Biochemist: The target is the small ribosomal subunit protein bS20 from a candidate-phyla bacterium, with this sequence: MPIIKSAIKRAKQNEVRRKQLLPYRTTMKTMIRRIVDLTKAGKQDEAAKHLAETFKAIDTAAKKNIIHPKNAARKKARVARLVANTQ
The starting design is a nanobody, numbered sequentially along the chain: QVQLVESGGGLVQPGGSLRLSCVASGFTSEFILNNWFRQAPGKEREFVAGVFTGGGFEYYADSVKGRFTVSRDDAKNTVYLQMNSLKPEDTGVYYCKRIDSATAESLWGQGTQVTVSS

Co-folded model of the target and the binder:
Amino acid sequence: MPIIKSAIKRAKQNEVRRKQLLPYRTTMKTMIRRIVDLTKAGKQDEAAKHLAETFKAIDTAAKKNIIHPKNAARKKARVARLVANTQ
Amino acid sequence: QVQLVESGGGLVQPGGSLRLSCVASGFTSEFILNNWFRQAPGKEREFVAGVFTGGGFEYYADSVKGRFTVSRDDAKNTVYLQMNSLKPEDTGVYYCKRIDSATAESLWGQGTQVTVSS
């Protein structure tokens, strides 16, 4: 069975793309984790200082097609509510 | 000194509508989050709706999604809550909570009463 050179090229291109996108995925997850951890510790005022950059990281991940726009909306709603919530 | 003042509450029949306003007085600082909370008698204060200033992203509690709409008028430093298809379960004191963009400090209003009864 012949191995198609286009399939091999496509596999290499996919790996390069995945590695290029990994920092954006990691940044988004790190920013969200920080909000979660700060709000669990009751530090909503401190978490609020990171909200704008967290939203930017989520929106960037959606723009790069790392997550679906609806997933991005759910993530933003979650972090906004965590920061807004008070005891 | 900065204060938030809610208005627009009142008595309304089920299925009715009300529009709440939250005006910031004392300065023109930008708010990063603009939120509405409510508290029914004997219950904990709960989140209702909010809007993130960057890009105007709106977010809602499941119980009000599709019935309530949050909005802003930045020129008047005001955030609104349009409440449609009101239910008795929506009864409570509605509070505005806004977070200052520069300091990240939270400001609360005094609340406005909303009563939905037949």
């Amino acid at each position: 069975m012949p191995i198609i050179k286009s399939a091999i090229k496509r596999a290499k291109q996919n790996e390069v793309r995945r590695k290029q996108l990994l920092p954006y995925r990691t940044t988004m997850k790190t920013m969200i984790r920080r909000i979660v951890d700060l709000t669990k510790a009751g530090k909503q005022d401190e978490a609020a200082k990171h909200l704008a950059e967290t939203f930017k990281a989520i929106d960037t991940a959606a723009k790069k097609n790392i997550i679906h726009p609806k997933n991005a909306a759910r993530k933003k709603a979650r972090v906004a509510r965590l920061v807004a919530n008070t005891q | 000194q900065v204060q938030l003042v809610e208005s627009g509450g009142g008595l309304v029949q089920p299925g009715g509508s009300l529009r709440l306003s939250c005006v910031a007085s004392g300065f023109t600082s930008e708010f990063i989050l603009n939120n509405w909370f409510r508290q029914a008698p004997g219950k904990e204060r709960e989140f209702v709706a909010g809007v993130f200033t960057g890009g105007g992203f709106e977010y809602y509690a499941d119980s009000v999604k599709g019935r309530f709409t949050v909005s802003r008028d930045d020129a008047k430093n005001t955030v609104y809550l349009q409440m449609n298809s009101l239910k008795p379960e929506d009864t409570g004191v509605y509070y505005c909570k806004r977070i200052d963009s520069a300091t990240a400090e939270s400001l609360w209003g005094q609340g406005t009463q909303v009563t939905v009864s037949s």
All structures and changes in binding discussed here are computed, not measured. The first mutant has glutamine in place of Ala104, in CDR3. How does it compare with the start?

Structural biologist: It ranks lower, so the starting design remains the running best. Ala104 rests against the target's Lys49. Gln104 still reaches Lys49 and adds the target's Ala48, so the contacts don't explain the predicted loss. A longer, polar side chain gains contact here without gaining rank.

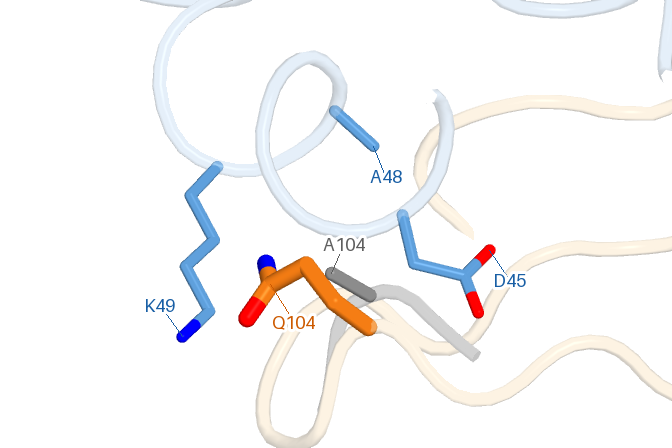
Glutamine (orange) in place of the binder's Ala104 (gray), with the target's Asp45, Ala48 and Lys49 in blue. The close-ups each come from a single predicted structure, whose polar contacts are dashed; the text goes by what most predictions agree on, which may be fewer bonds.

Biochemist: Next come two CDR1 mutations together: isoleucine in place of Leu33 and glycine in place of Asn35. What happens?

Structural biologist: The pair is strongly disfavored by the calculation, and neither mutation is kept. Leu33 sits against the target's Leu51 and Val83, while Asn35 only grazes its Ala84. The mutant's modelled complex is too uncertain to read new contacts from. Isoleucine is as greasy as leucine but branches closer to the backbone, so shape may matter at 33, though this pair cannot separate the two changes.

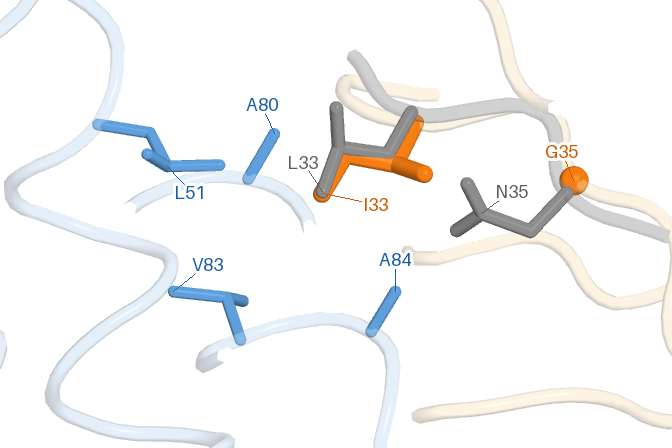
Isoleucine in place of Leu33 and glycine in place of Asn35, near the target's Leu51, Ala80, Val83 and Ala84.

Biochemist: What if Leu33 becomes valine instead, with lysine in place of Ile99 in CDR3?

Structural biologist: Predicted binding is much weaker, and the running best is unchanged. Leu33 has the same two partners as before, and Ile99 lies at the margin of the target's Ala48 and Val83. Again, no dependable pose emerges. Valine is shorter than leucine, and lysine brings charge to a nonpolar spot; either could plausibly hurt, and the pair doesn't say which does.

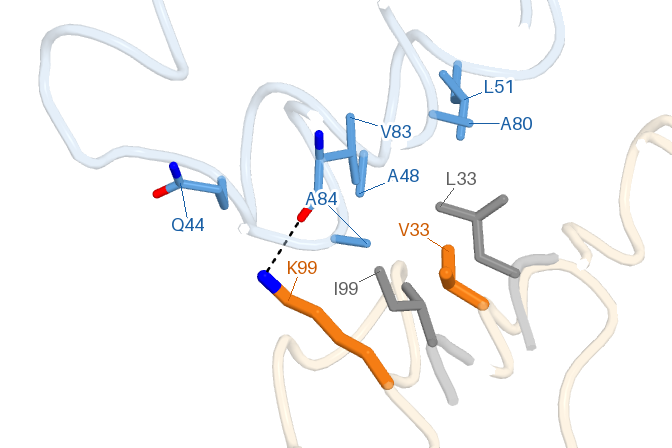
Valine in place of Leu33 and lysine in place of Ile99, near the target's Ala48, Leu51, Ala80 and Val83.

Biochemist: Turning to CDR2, consider asparagine in place of Phe52 together with phenylalanine in place of Tyr59.

Structural biologist: This mutant ranks far lower and is dropped. Phe52 covers the target's Leu51, Ala52 and Phe55; Tyr59 lies along its Ala77, Ala80 and Arg81. The model gives no trustworthy replacement contacts. Asparagine removes a whole aromatic ring, whereas the change at 59 removes only a hydroxyl, so position 52 is the likelier culprit, but that is inference.

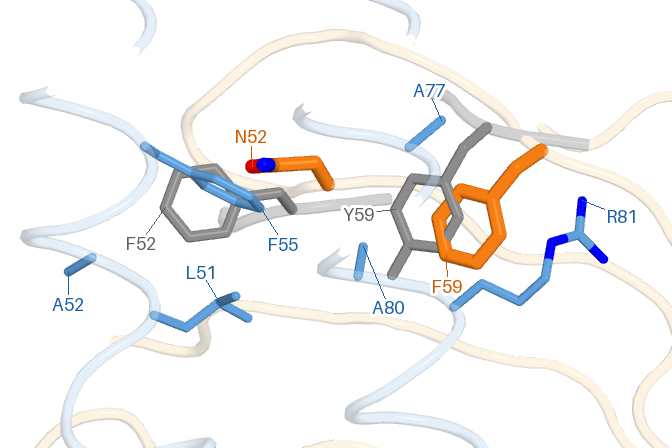
Asparagine in place of Phe52 and phenylalanine in place of Tyr59, near the target's Leu51, Phe55, Ala77 and Arg81.

Biochemist: And tyrosine in place of Phe52, on its own?

Structural biologist: A large predicted gain: this mutant becomes the running best, and Tyr52 is carried forward. The new side chain keeps the target's Leu51 and Phe55 but gives up its Ala52. Elsewhere, the binder's Leu33 now also meets the target's Ala80, and Ile99 settles against its Val83. Tyrosine retains the aromatic ring and adds a polar hydroxyl, which may suit this site better.

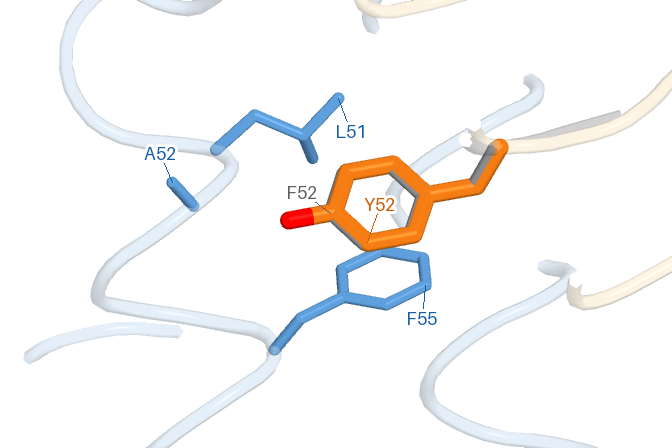
Tyrosine in place of Phe52, near the target's Leu51, Ala52 and Phe55.

Biochemist: With Tyr52 in place, try phenylalanine for Asn35 and valine for Ile99.

Structural biologist: Together they are computed to be highly unfavorable, so both original residues stay. Asn35 makes only marginal contact with the target's Ala84, while Ile99 rests on its Val83. The mutant's placement is too unsure to show what replaces them. Phenylalanine is much bulkier than asparagine and may crowd the site; valine is only slightly smaller than isoleucine. The effects remain unseparated.

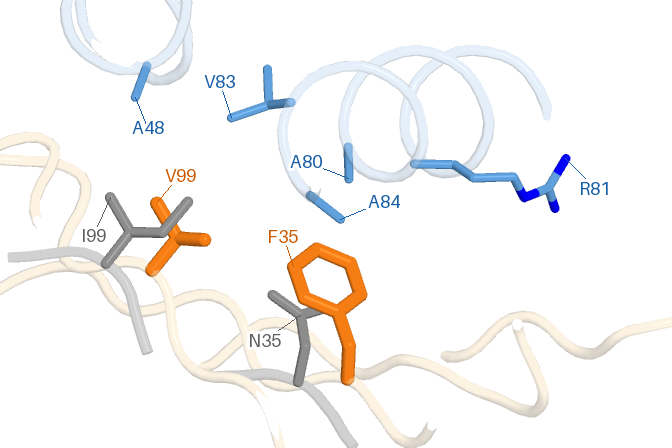
Phenylalanine in place of Asn35 and valine in place of Ile99, near the target's Ala48, Ala80, Val83 and Ala84.

Biochemist: What does tyrosine do in place of Ile32, in CDR1?

Structural biologist: The calculation disfavors it heavily, and here a single mutation is responsible. Ile32 lies on the target's Leu51 and Ala52; Tyr32 finds no lasting partner. Other contacts go too: Leu33 with the target's Ala80, Tyr52 with its Leu51, and Phe57 with its Ala73. A larger, more polar side chain probably fits this greasy spot poorly. Ile32 is retained.

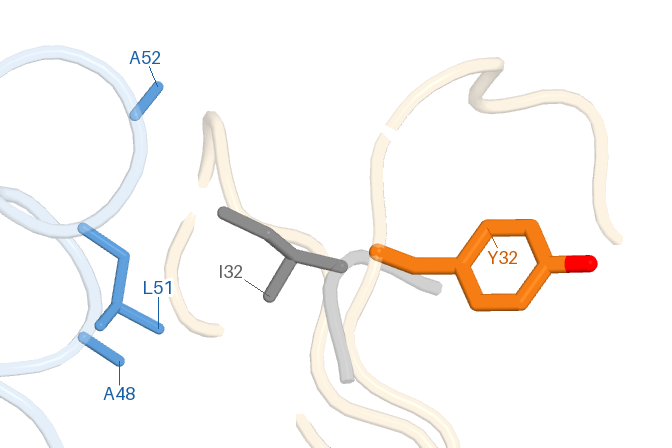
Tyrosine in place of Ile32, near the target's Ala48, Leu51 and Ala52.

Biochemist: Now two CDR3 neighbors: isoleucine in place of Ala102 and serine in place of Thr103.

Structural biologist: Predicted binding is essentially unchanged, and the running best stands. Residue 102 has no stable contact with the target before or after, and residue 103 stays at the fringe of the target's Lys49 either way. With so little at stake in the interface, a flat result is unsurprising.

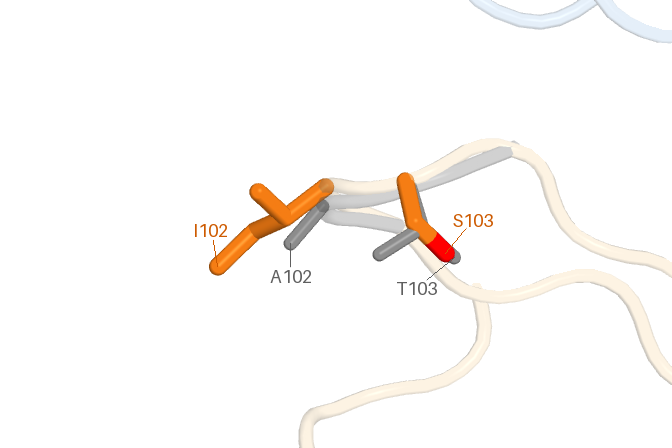
Isoleucine in place of Ala102 and serine in place of Thr103, with no target residue close enough to be drawn.

Biochemist: Suppose Tyr52 goes back to phenylalanine while proline replaces Ile99.

Structural biologist: The mutant ranks far below the running best and is discarded. Tyr52 touches the target's Leu51 and Phe55, and Ile99 its Val83; the new complex is not modelled reliably enough to compare. Phenylalanine at 52 merely restores the starting residue, already computed to be much poorer. Proline is rigid and may add harm, but its share can't be isolated.

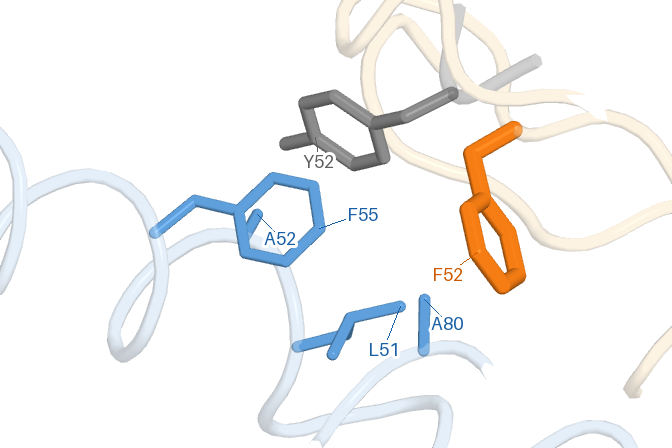
Phenylalanine in place of Tyr52, near the target's Leu51, Ala52, Phe55 and Ala80.

Biochemist: How about glutamine in place of Tyr52, with aspartate in place of Ala104?

Structural biologist: A large predicted loss, so neither is adopted. Tyr52 has the partners just described, and Ala104 now lies against the target's Asp45 and Lys49. No credible pose replaces that arrangement. Glutamine lacks the aromatic ring, a likely handicap beside Phe55 of the target. Aspartate would face both a like and an opposite charge, so its contribution is unclear.

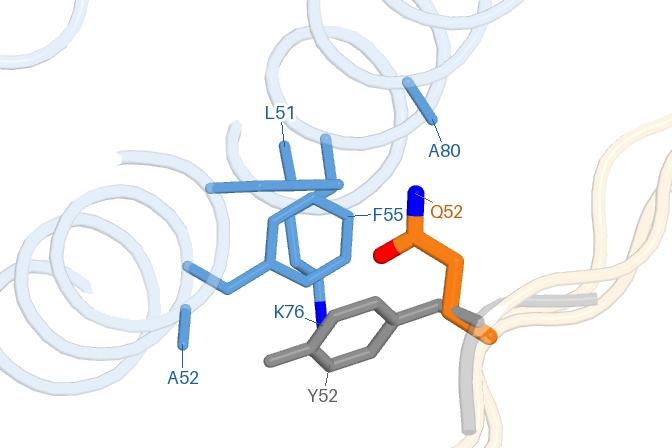
Glutamine in place of Tyr52, laid onto the earlier design's pose, near the target's Leu51, Ala52, Phe55 and Lys76.

Biochemist: Next, valine in place of Gly54 in CDR2 and glycine in place of Ala104.

Structural biologist: The double mutant is favored by the calculation, a plain gain, and becomes the running best with Val54 and Gly104 alongside Tyr52. Yet the contacts don't explain it. Residue 54 has no steady partner before or after, and Gly104 only skims the target's Asp45 and Ala48, where alanine had firmer contact with Asp45 and Lys49. Nor can the gain be assigned to one mutation.

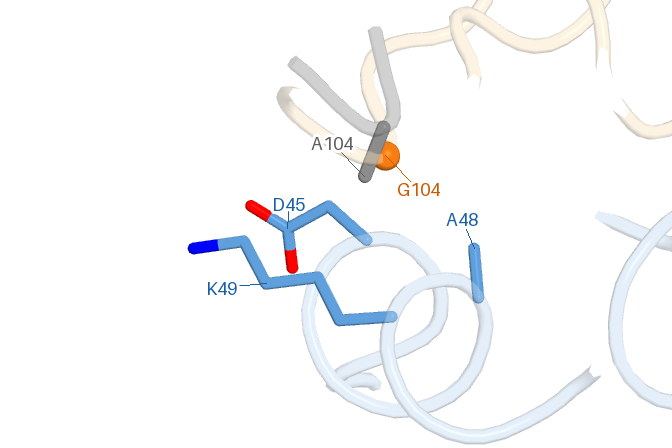
Glycine in place of Ala104, near the target's Asp45, Ala48 and Lys49.

Biochemist: On that background, what about leucine in place of Ser101, in CDR3?

Structural biologist: It ranks about level, so the running best is kept. Neither serine nor leucine holds a steady contact with the target. Ile32 does lose its modelled contacts with the target's Leu51 and Ala52, but without a clear predicted cost. Residue 101 seems to lie outside the working interface.

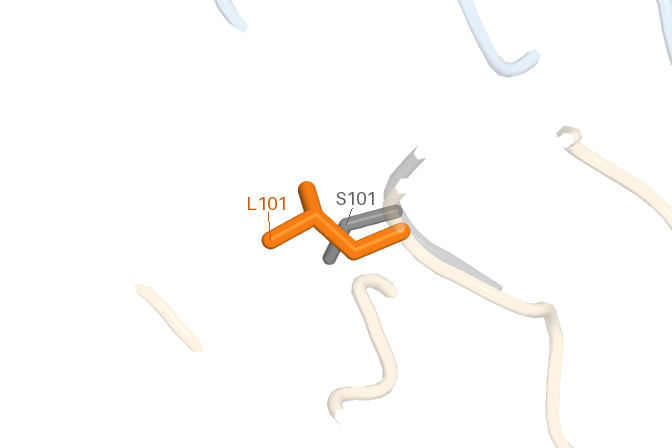
Leucine in place of Ser101, with no target residue close enough to be drawn.

Biochemist: Consider histidine in place of Tyr59 and tyrosine in place of Lys97.

Structural biologist: Predicted binding falls sharply, and both mutations are rejected. Tyr59 lies along the target's Ala77, Ala80 and Arg81. The Lys97 side chain hydrogen-bonds to the backbone of the target's Ala84 and also to its Thr86. The mutant has no pose firm enough to show what survives. Tyrosine lacks lysine's long, charged chain, so those hydrogen bonds may be lost, but histidine at 59 could be equally to blame.

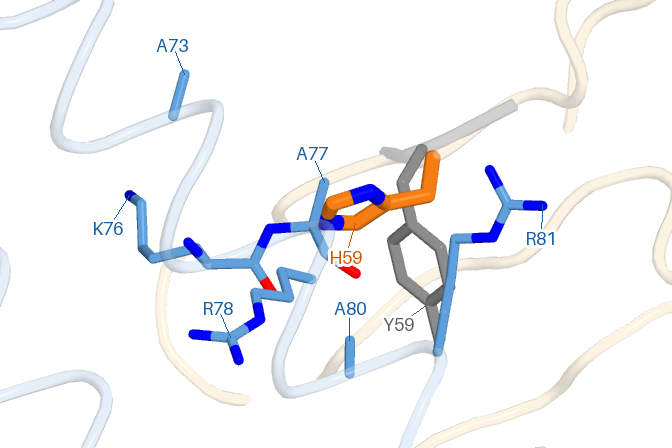
Histidine in place of Tyr59, laid onto the earlier design's pose, near the target's Ala77, Ala80 and Arg81.

Biochemist: Isoleucine returns in place of Leu33, this time with isoleucine in place of Ala102.

Structural biologist: The combination is strongly disfavored. Leu33 touches the target's Leu51, Ala80 and Val83, while Ala102 just brushes its Lys49; the mutant's contacts can't be read with confidence. Isoleucine at 102 made no difference earlier, alongside Ser103, so suspicion falls on position 33, where the branched shape may fit less well. Leu33 stays.

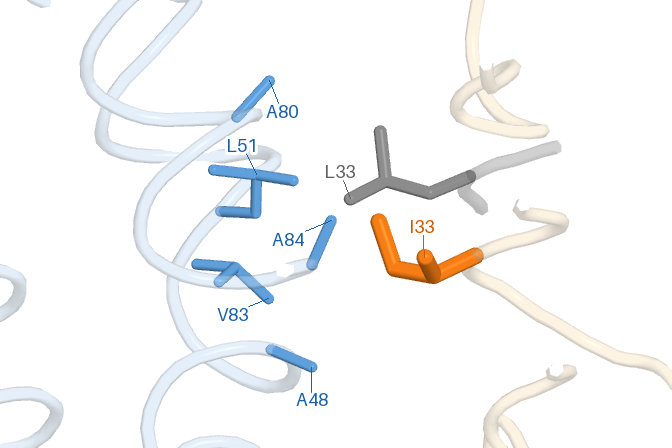
Isoleucine in place of Leu33, near the target's Ala48, Leu51, Ala80 and Val83.

Biochemist: And leucine in place of Ser101 combined with serine in place of Thr103?

Structural biologist: No meaningful change is predicted, and the running best holds. Residue 101 still lacks a steady partner, and residue 103 stays on the edge of the target's Asp45 and Lys49 with either side chain. Ile32 again loses the target's Leu51 and Ala52 in the model, again without a clear penalty.

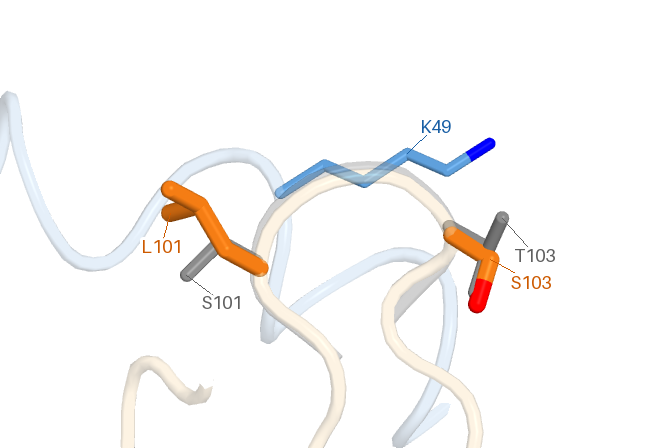
Leucine in place of Ser101 and serine in place of Thr103, near the target's Lys49.

Biochemist: What about leucine in place of Ile32 with valine in place of Gly104?

Structural biologist: The calculation puts it level with the running best, which therefore stays. Leu32 keeps the target's Leu51 but trades its Ala52 for Ala48. Val104 gains fuller contact with the target's Asp45, Ala48 and Lys49. Against that, Leu33 loses the target's Ala80 and Ile99 loses its Val83. Gains and losses may offset each other.

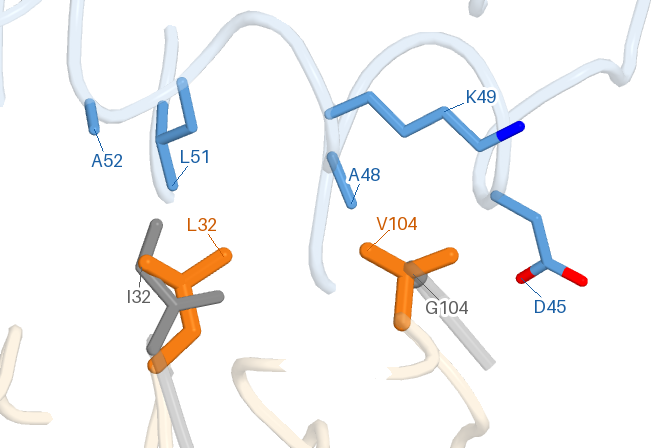
Leucine in place of Ile32 and valine in place of Gly104, near the target's Asp45, Ala48, Lys49 and Leu51.

Biochemist: Last, phenylalanine in place of Tyr52 and lysine in place of Gly104.

Structural biologist: This mutant is computed to be far less favorable, so Tyr52 and Gly104 remain. Tyr52 touches the target's Leu51 and Phe55, and Gly104 skims its Asp45 and Ala48; no reliable contacts replace them. Losing the tyrosine hydroxyl fits the earlier pattern at 52. Lysine also places positive charge near the target's Lys49, but its separate effect is unknown.

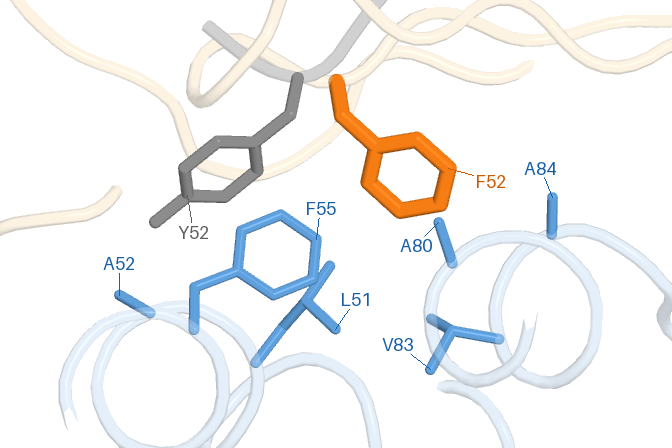
Phenylalanine in place of Tyr52, near the target's Leu51, Ala52, Phe55 and Ala80.

Biochemist: Which design stands at the end?

Structural biologist: The overall best carries Tyr52, Val54 and Gly104. It ranks far above the start, with moderate confidence in its modelled interface. Its sequence is: QVQLVESGGGLVQPGGSLRLSCVASGFTSEFILNNWFRQAPGKEREFVAGVYTVGGFEYYADSVKGRFTVSRDDAKNTVYLQMNSLKPEDTGVYYCKRIDSATGESLWGQGTQVTVSS

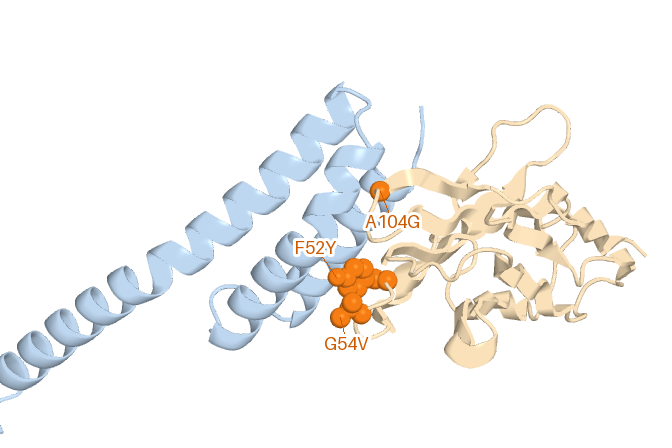
The whole complex, target in pale blue and binder in pale orange, with the side chains that differ from the start as orange spheres.

Biochemist: So what does this target want from a binder?

Structural biologist: The predictions favor an aromatic residue with a hydroxyl at 52, against the target's Leu51 and Phe55. Tyrosine beats phenylalanine there, and the polar, ring-free replacements appear only in losing pairs. At 33 they favor leucine; isoleucine and valine fail, though always in company. Position 32 suits a compact aliphatic side chain: tyrosine alone fails, while leucine is tolerated alongside Val104.

Keeping Ile99, Tyr59 and Lys97 is the cautious choice, since every mutant altering them ranks far lower, but always with a second mutation. The same caution covers Asn35. At 104, small looks safer: glutamine alone ranks lower, glycine appears in a winning pair, and valine in a neutral one. Charged residues there lose, but only alongside changes at 52.

Positions 101 to 103 tolerate the substitutions tried and offer little predicted leverage. Above all, the predictions advise against giving up the greasy contacts with the target's Leu51, Phe55, Ala80 and Val83 for charge, or for bulk that doesn't fit.